Scientist: The target is a thioredoxin domain-containing protein from Gammaproteobacteria.

Target sequence: MFKKWVVILALLTSLPSFAFKEGDTLTDTASAGLSLDPNKLTIVDFFAEWCVSCRHELPEVNSLYQTLDGTGVTVVGVDVDEEVEVGLAFQKELGLEFPVINDPQQSLVNEFKPIGMPALYYIYQGQILKVRFGAINNISQVITEDLAEMGVEL

Starting minibinder: DQFNISFEEAKKIYIAVIKKYGDKLPKSELMDIIKNNFVKKAGEEYFKKMGKDFFYYRYERYKKLI

Here is the predicted structure of the unmutated complex.
């Protein structure tokens, strides 16, 4: 009497990258935390009240946002201030009109692991198309040029 | 933007410097040592893209862990 047992080789799949980069797909956690419109290319902008470059750039991002209706592009902010009241006051001071997710527990920051601040992520259907870190002069023009390189004309 | 030092590798540099010198040197000198480590490992452009305010923010977060 012989029994043949098939040895099933279990392959270990790679864990997700610790930091999101261009070409990555969002984790289920990051996707749930953002709840982005799947029909739009979303520019996700990480910022905080303590970020001087963010303060200088956000008015220009806000002005761009106001021109995006009907383009298939939008903006979503992630405010990473640990005190929500500080973040909300900052957003109100700047008059931001794009949607902002408050991340006081750093859950989205810990999913994305940005190496710099501000951080821009261009996301379509859960896929990261482009990432920019740090201060950007003429950010509205830079965003417009990035979109054109992706085949998106504003 | 991609660089040859990860978010977690940067965290390890902060923690190593704070543990080694944190009770011996003032904050400004610790942060200079950390900055110099980032520049040596990944260049001036890495530090520029990180941003000074985020650099200080991460220092304060990791100091609280120690």
């Amino acid at each position: 009497m012989f029994k043949k047992w098939v040895v099933i080789l279990a392959l270990l799949t790679s864990l997700p990258s610790f930091a999101f980069k261009e070409g990555d797909t969002l984790t289920d956690t990051a996707s749930a935390g953002l709840s982005l419109d799947p029909n739009k290319l979303t520019i996700v902008d990480f910022f905080a009240e303590w970020c001087v470059s963010c303060r200088h750039e956000l008015p220009e991002v806000n002005s761009l946002y106001q021109t995006l209706d009907g383009t298939g592009v939008t903006v979503v902010g992630v405010d990473v201030d640990e005190e929500v009241e500080v973040g909300l006051a900052f957003q109100k001071e700047l008059g931001l009109e794009f949607p902002v997710i408050n991340d006081p527990q750093q859950s989205l920051v810990n999913e994305f692991k940005p190496i710099g601040m501000p951080a821009l992520y261009y996301i379509y259907q859960g896929q990261i198309l482009k990432v920019r870190f740090g201060a950007i002069n003429n950010i509205s023009q830079v965003i417009t040029e990035d979109l054109a390189e992706m085949g998106v004309e504003l | 933007d991609q660089f040859n030092i990860s978010f977690e590798e940067a965290k390890k540099i902060y923690i190593a410097v704070i543990k080694k010198y944190g009770d011996k040197l003032p904050k400004s000198e610790l942060m200079d040592i950390i900055k110099n480590n980032f520049v040596k490992k990944a260049g001036e452009e890495y530090f520029k893209k990180m941003g000074k305010d985020f650099f200080y923010y991460r220092y304060e977060r990791y100091k609280k862990l120690i």

The structures and binding effects here are computed, and only experiments could confirm them.

What does Ser6→Thr do to the binder?

Colleague: Computed binding stays about the same. Neither side chain makes a lasting target contact from this loop position, so the baseline, our best design so far, keeps Ser6.

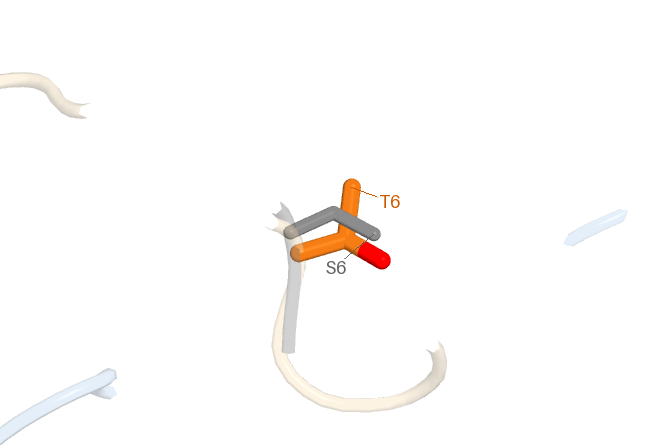
Ser6→Thr, with the old side chain gray and the new one orange; target residues, blue in close-ups, are too distant to appear here. The close-ups each come from a single predicted structure, whose polar contacts are dashed; only those that persist from model to model count as bonds in the text.

Scientist: And Arg61→Lys, in the binder's fourth helix?

Colleague: That is a better predicted binder. Lysine preserves arginine's salt bridge with target Glu82 and adds a hydrogen bond to target Gln106. The shorter side chain may place its positive charge within reach of both. Lys61 joins the baseline.

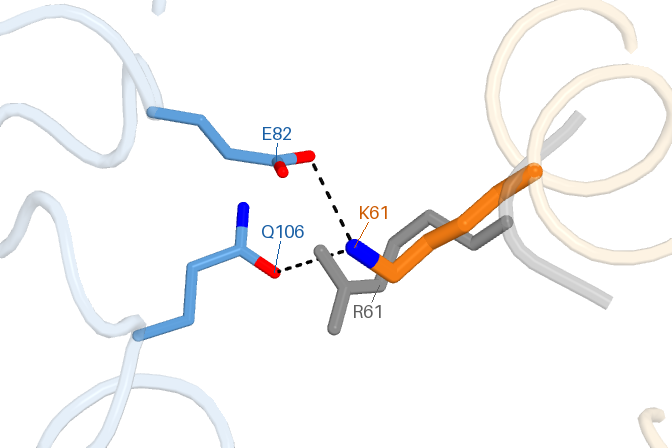
Arg61→Lys with target Glu82 and Gln106.

Scientist: What about Asp1→Ser, at the binder's N-terminus?

Colleague: Computed binding goes up, so Ser1 stays. Aspartate hydrogen-bonds with target Glu22, Val131 and Phe133, largely through backbone atoms, and rests against Phe133. Serine has no persistent partner, so the contacts don't explain the gain.

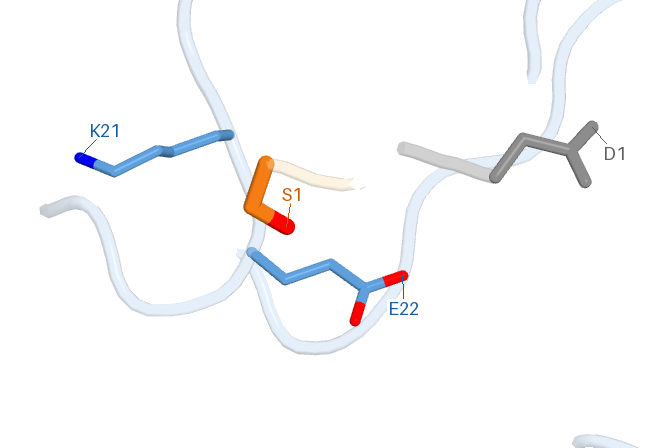
Asp1→Ser with target Lys21 and Glu22, the old binder overlaid on the new pose.

Scientist: How does Ile5→Phe fare in that opening loop?

Colleague: Predicted binding is essentially unchanged. Isoleucine only grazes target Ile115, and phenylalanine only brushes target Phe18, probably burying too little surface to matter. Ile5 remains.

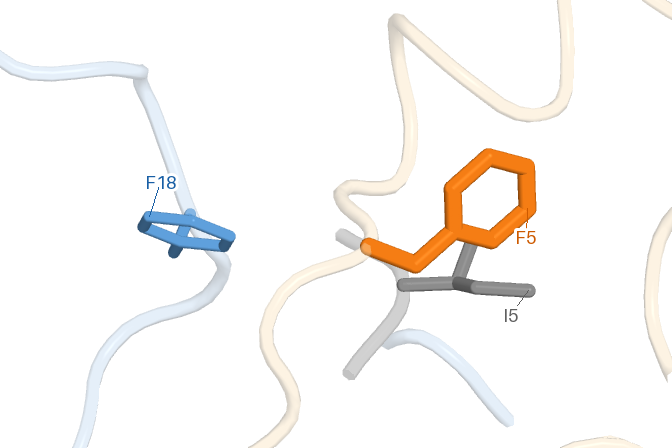
Ile5→Phe with target Phe18.

Scientist: Suppose a trial combines Phe7→Leu, Ile34→Leu and Met50→Lys, in helices one, two and three.

Colleague: It is expected to be a far weaker binder, with no reliable bound arrangement. In the baseline, binder Phe7 lies against target Lys113, binder Ile34 has no stable contact, and binder Met50 hydrogen-bonds backbone to backbone with target Met117. A charge beside that nonpolar residue might be costly, but the swaps can't be separated. None is kept.

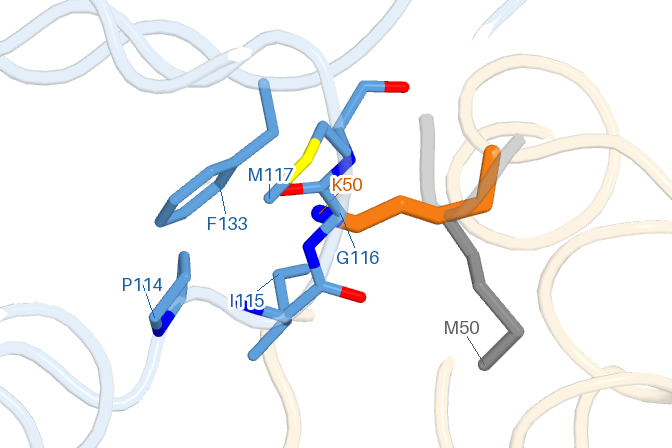
Met50→Lys overlaid on the earlier pose, with target Ile115, Met117 and Phe133.

Scientist: What happens with Asp53→Leu, in helix four?

Colleague: Computed binding goes down sharply, and the binder's placement becomes uncertain. Aspartate nestles against target Trp50, Cys51 and Val52 and hydrogen-bonds to the Val52 backbone. Leucine's side chain cannot accept that bond, which likely matters. Asp53 stays.

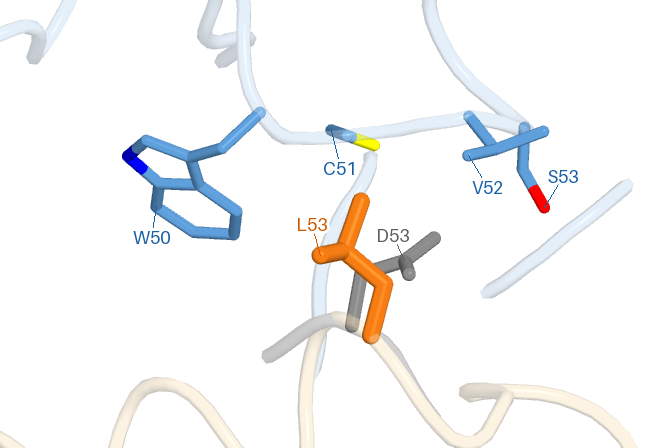
Asp53→Leu overlaid on the earlier pose, with target Trp50 through Ser53.

Scientist: And Phe7→Leu, Met50→Val and Phe54→Tyr together?

Colleague: This variant is expected to be a stronger binder and becomes the baseline. Binder Leu7 touches target Pro114 as well as Lys113. Valine retains the backbone bond to target Met117, and tyrosine, in helix four, covers target Trp50, Ile115, Gly116 and Met117 as phenylalanine does. Binder Asn4 gains contact with target Ile115, while binder Glu8 loses its salt bridge with target Lys113. This trial alone credits no single swap.

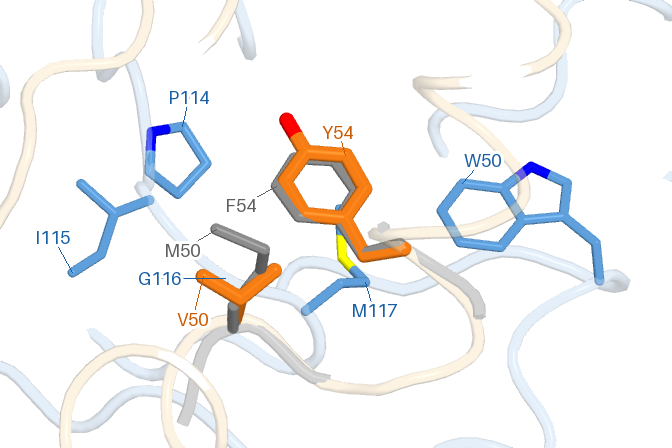
Phe54→Tyr and Met50→Val with target Trp50 and Pro114 through Met117.

Scientist: What does Tyr54→Ala do?

Colleague: It gives a much poorer predicted binder, so Tyr54 remains. Alanine still meets target Trp50 but no longer reaches Ile115, Gly116 or Met117, probably leaving a gap. Binder Asn4 loses target Ile115, and binder Tyr57 loses its bond to target Gln106. New contacts from binder Phe3 and Arg58 apparently cannot compensate.

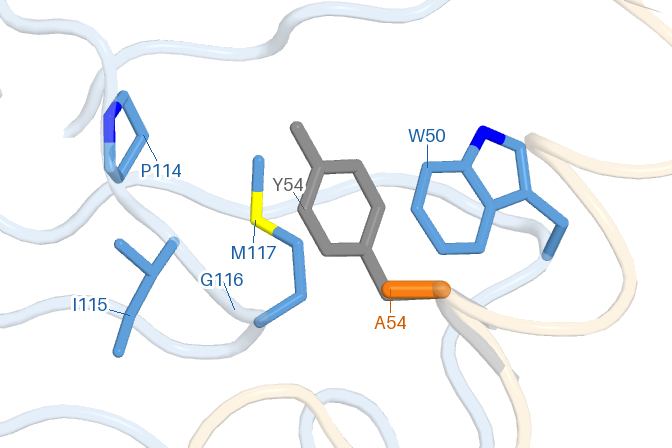
Tyr54→Ala with target Trp50 and Pro114 through Met117.

Scientist: How about Leu7→Phe on its own?

Colleague: Computed binding goes up, and Phe7 returns to the baseline. The ring touches target Lys113 without leucine's Pro114 contact, but binder Glu8 regains its salt bridge and binder Tyr54 now hydrogen-bonds to the target's Pro114 backbone. This suggests the combined trial's gain comes from binder Val50, Tyr54 or both.

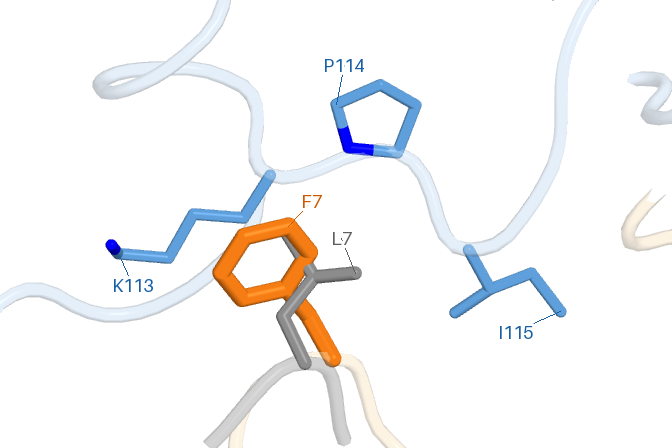
Leu7→Phe with target Lys113, Pro114 and Ile115.

Scientist: What comes of combining Phe7→Trp, Glu8→Tyr and Tyr54→Ser?

Colleague: A far poorer predicted binder, with no dependable docking. The swaps enlarge the ring beside target Lys113, remove the charge paired with that lysine, and strip away the ring covering target Trp50 and Met117. Any could contribute, and all are dropped.

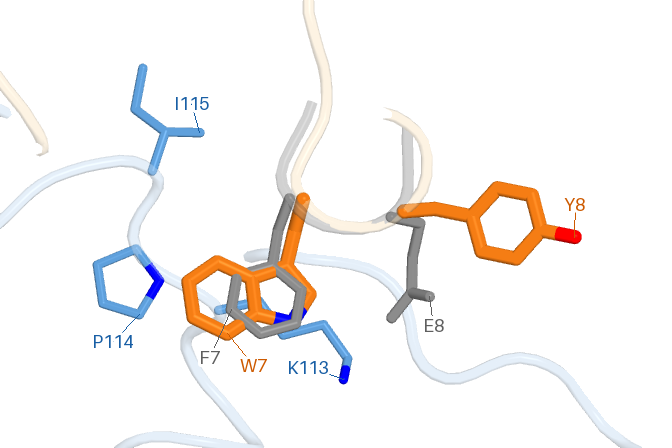
Phe7→Trp and Glu8→Tyr overlaid on the earlier pose, with target Lys113 through Ile115.

Scientist: And Asp53→Met?

Colleague: That is expected to be a much weaker binder, again without a trustworthy pose. Methionine is more flexible than leucine, but equally unable to replace aspartate's bond to the target's Val52 backbone. The site seems to need a compact polar acceptor, and the baseline keeps Asp53.

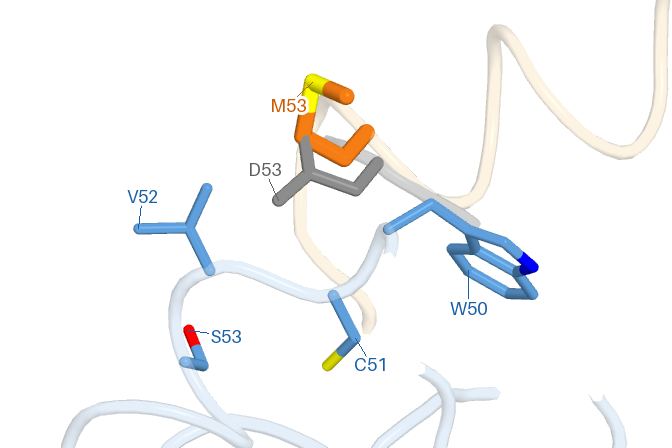
Asp53→Met overlaid on the earlier pose, with target Trp50 through Ser53.

Scientist: Where does Phe7→Ile land?

Colleague: Computed binding goes down, so Phe7 stays. Isoleucine still contacts target Lys113, but binder Glu8's salt bridge and binder Tyr54's bond to target Pro114 disappear. Both are also absent with leucine, so a flat ring may seat this region better than a branched chain.

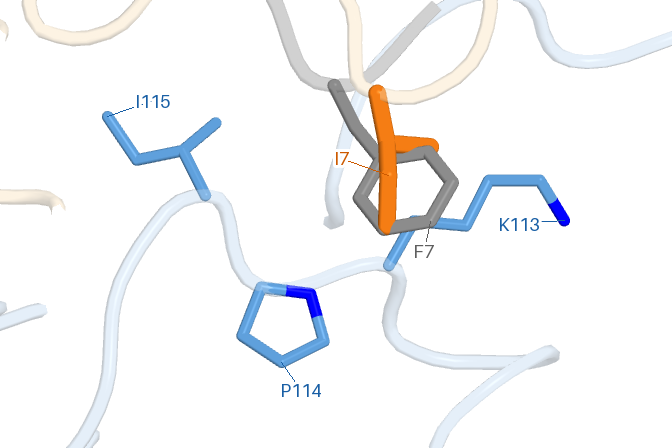
Phe7→Ile with target Lys113, Pro114 and Ile115.

Scientist: What about Tyr54→Leu?

Colleague: It is a much poorer predicted binder and is set aside. Leucine holds on to target Trp50, Gly116 and Met117 but loses Ile115 and the Pro114 hydrogen bond. Binder Glu8's salt bridge and binder Lys49's backbone bond to target Gly134 also go, though binder Ser6, Asp53 and Arg58 gain contacts. Being nonpolar seems insufficient without a ring's reach.

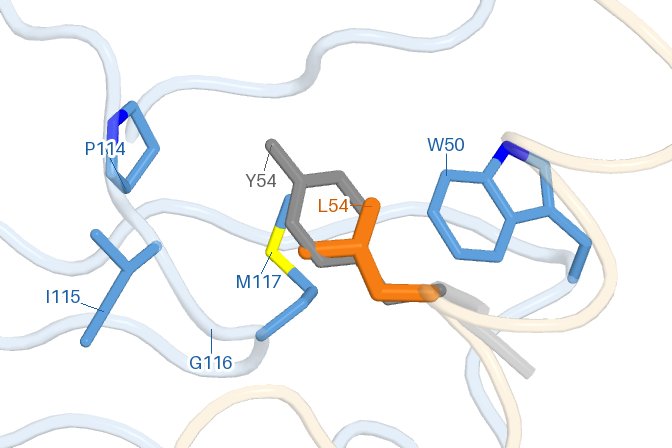
Tyr54→Leu with target Trp50 and Pro114 through Met117.

Scientist: How does a trial with Phe7→Ala, Val50→Glu and Tyr57→Phe turn out?

Colleague: Computed binding goes down steeply, and no convincing complex emerges. Alanine removes the ring against target Lys113, glutamate brings charge near target Met117, and phenylalanine lacks the hydroxyl that bonds to target Glu82 and Gln106. Their separate costs are unknown, and the baseline stands.

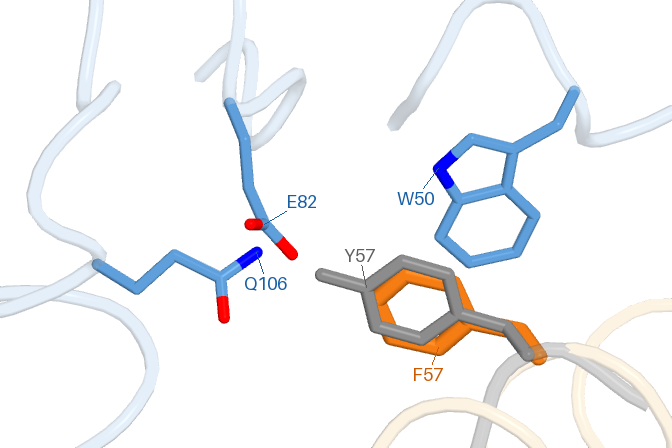
Tyr57→Phe overlaid on the earlier pose, with target Trp50, Glu82 and Gln106.

Scientist: And Tyr57→Glu alone, in helix four?

Colleague: The result is expected to be a far weaker binder, and it docks differently. Tyrosine leans on target Trp50 while bonding to Glu82 and Gln106; glutamate instead contacts target Val52 and bonds to its backbone. Losing the ring and facing a like charge on target Glu82 could both drive the shift. Tyr57 is retained.

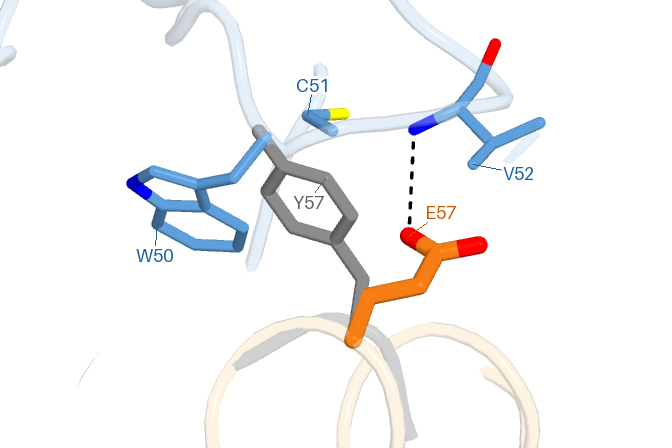
Tyr57→Glu with target Trp50, Cys51 and Val52, the old binder overlaid on the new pose.

Scientist: What does Phe7→Asp give?

Colleague: A much poorer predicted binder, so Phe7 remains. Although aspartate could in principle pair with a lysine, it merely skims target Lys113 and Ser17. Binder Glu8's salt bridge and binder Tyr54's hydrogen bond vanish, while binder Lys49 picks up target Ile115. Broad nonpolar contact appears to matter more here than opposite charge.

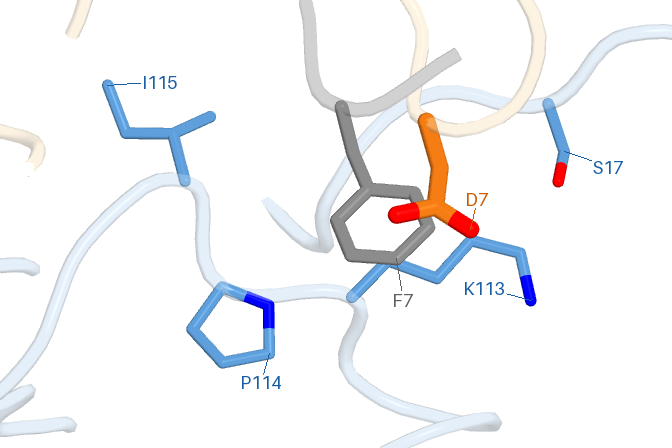
Phe7→Asp with target Ser17 and Lys113 through Ile115.

Scientist: Which design is best overall?

Colleague: The one carrying Asp1→Ser, Met50→Val, Phe54→Tyr and Arg61→Lys. It is a far better predicted binder than the start, with a confidently modelled interface.

Final sequence: SQFNISFEEAKKIYIAVIKKYGDKLPKSELMDIIKNNFVKKAGEEYFKKVGKDYFYYRYEKYKKLI

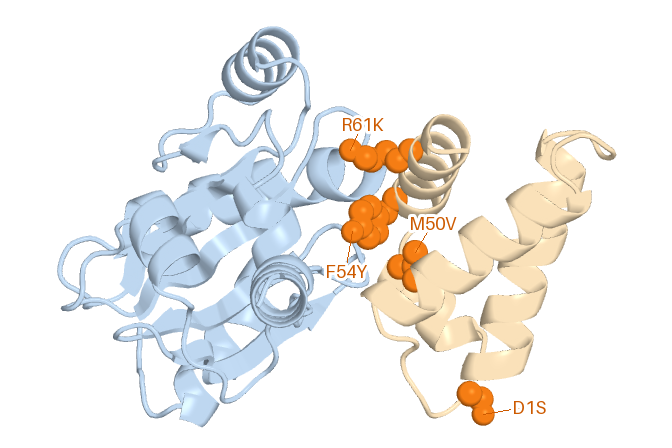
The final complex, with the target pale blue, the binder pale orange and side chains that differ from the start as orange spheres.

Scientist: So what does this target want from a binder?

Colleague: The predictions favor an interface centred on the binder's fourth helix. There, a small acceptor, Asp53, meets the target's Val52 backbone, and an aromatic Tyr54 spans target Trp50 and Pro114 through Met117. Binder Tyr57 offers a ring to target Trp50 and a hydroxyl to Glu82 and Gln106, partners it shares with the binder's positively charged Lys61.

In helix one, they favor aromatic Phe7 and acidic Glu8 against target Lys113. In helix three, binder Tyr46 touches target Ile115, while binder Lys49 and Val50 make backbone bonds to target Gly134 and Met117.

They disfavor nonpolar replacements at binder position 53, smaller nonaromatic side chains at 7 and 54, and negative charge at 7 or 57.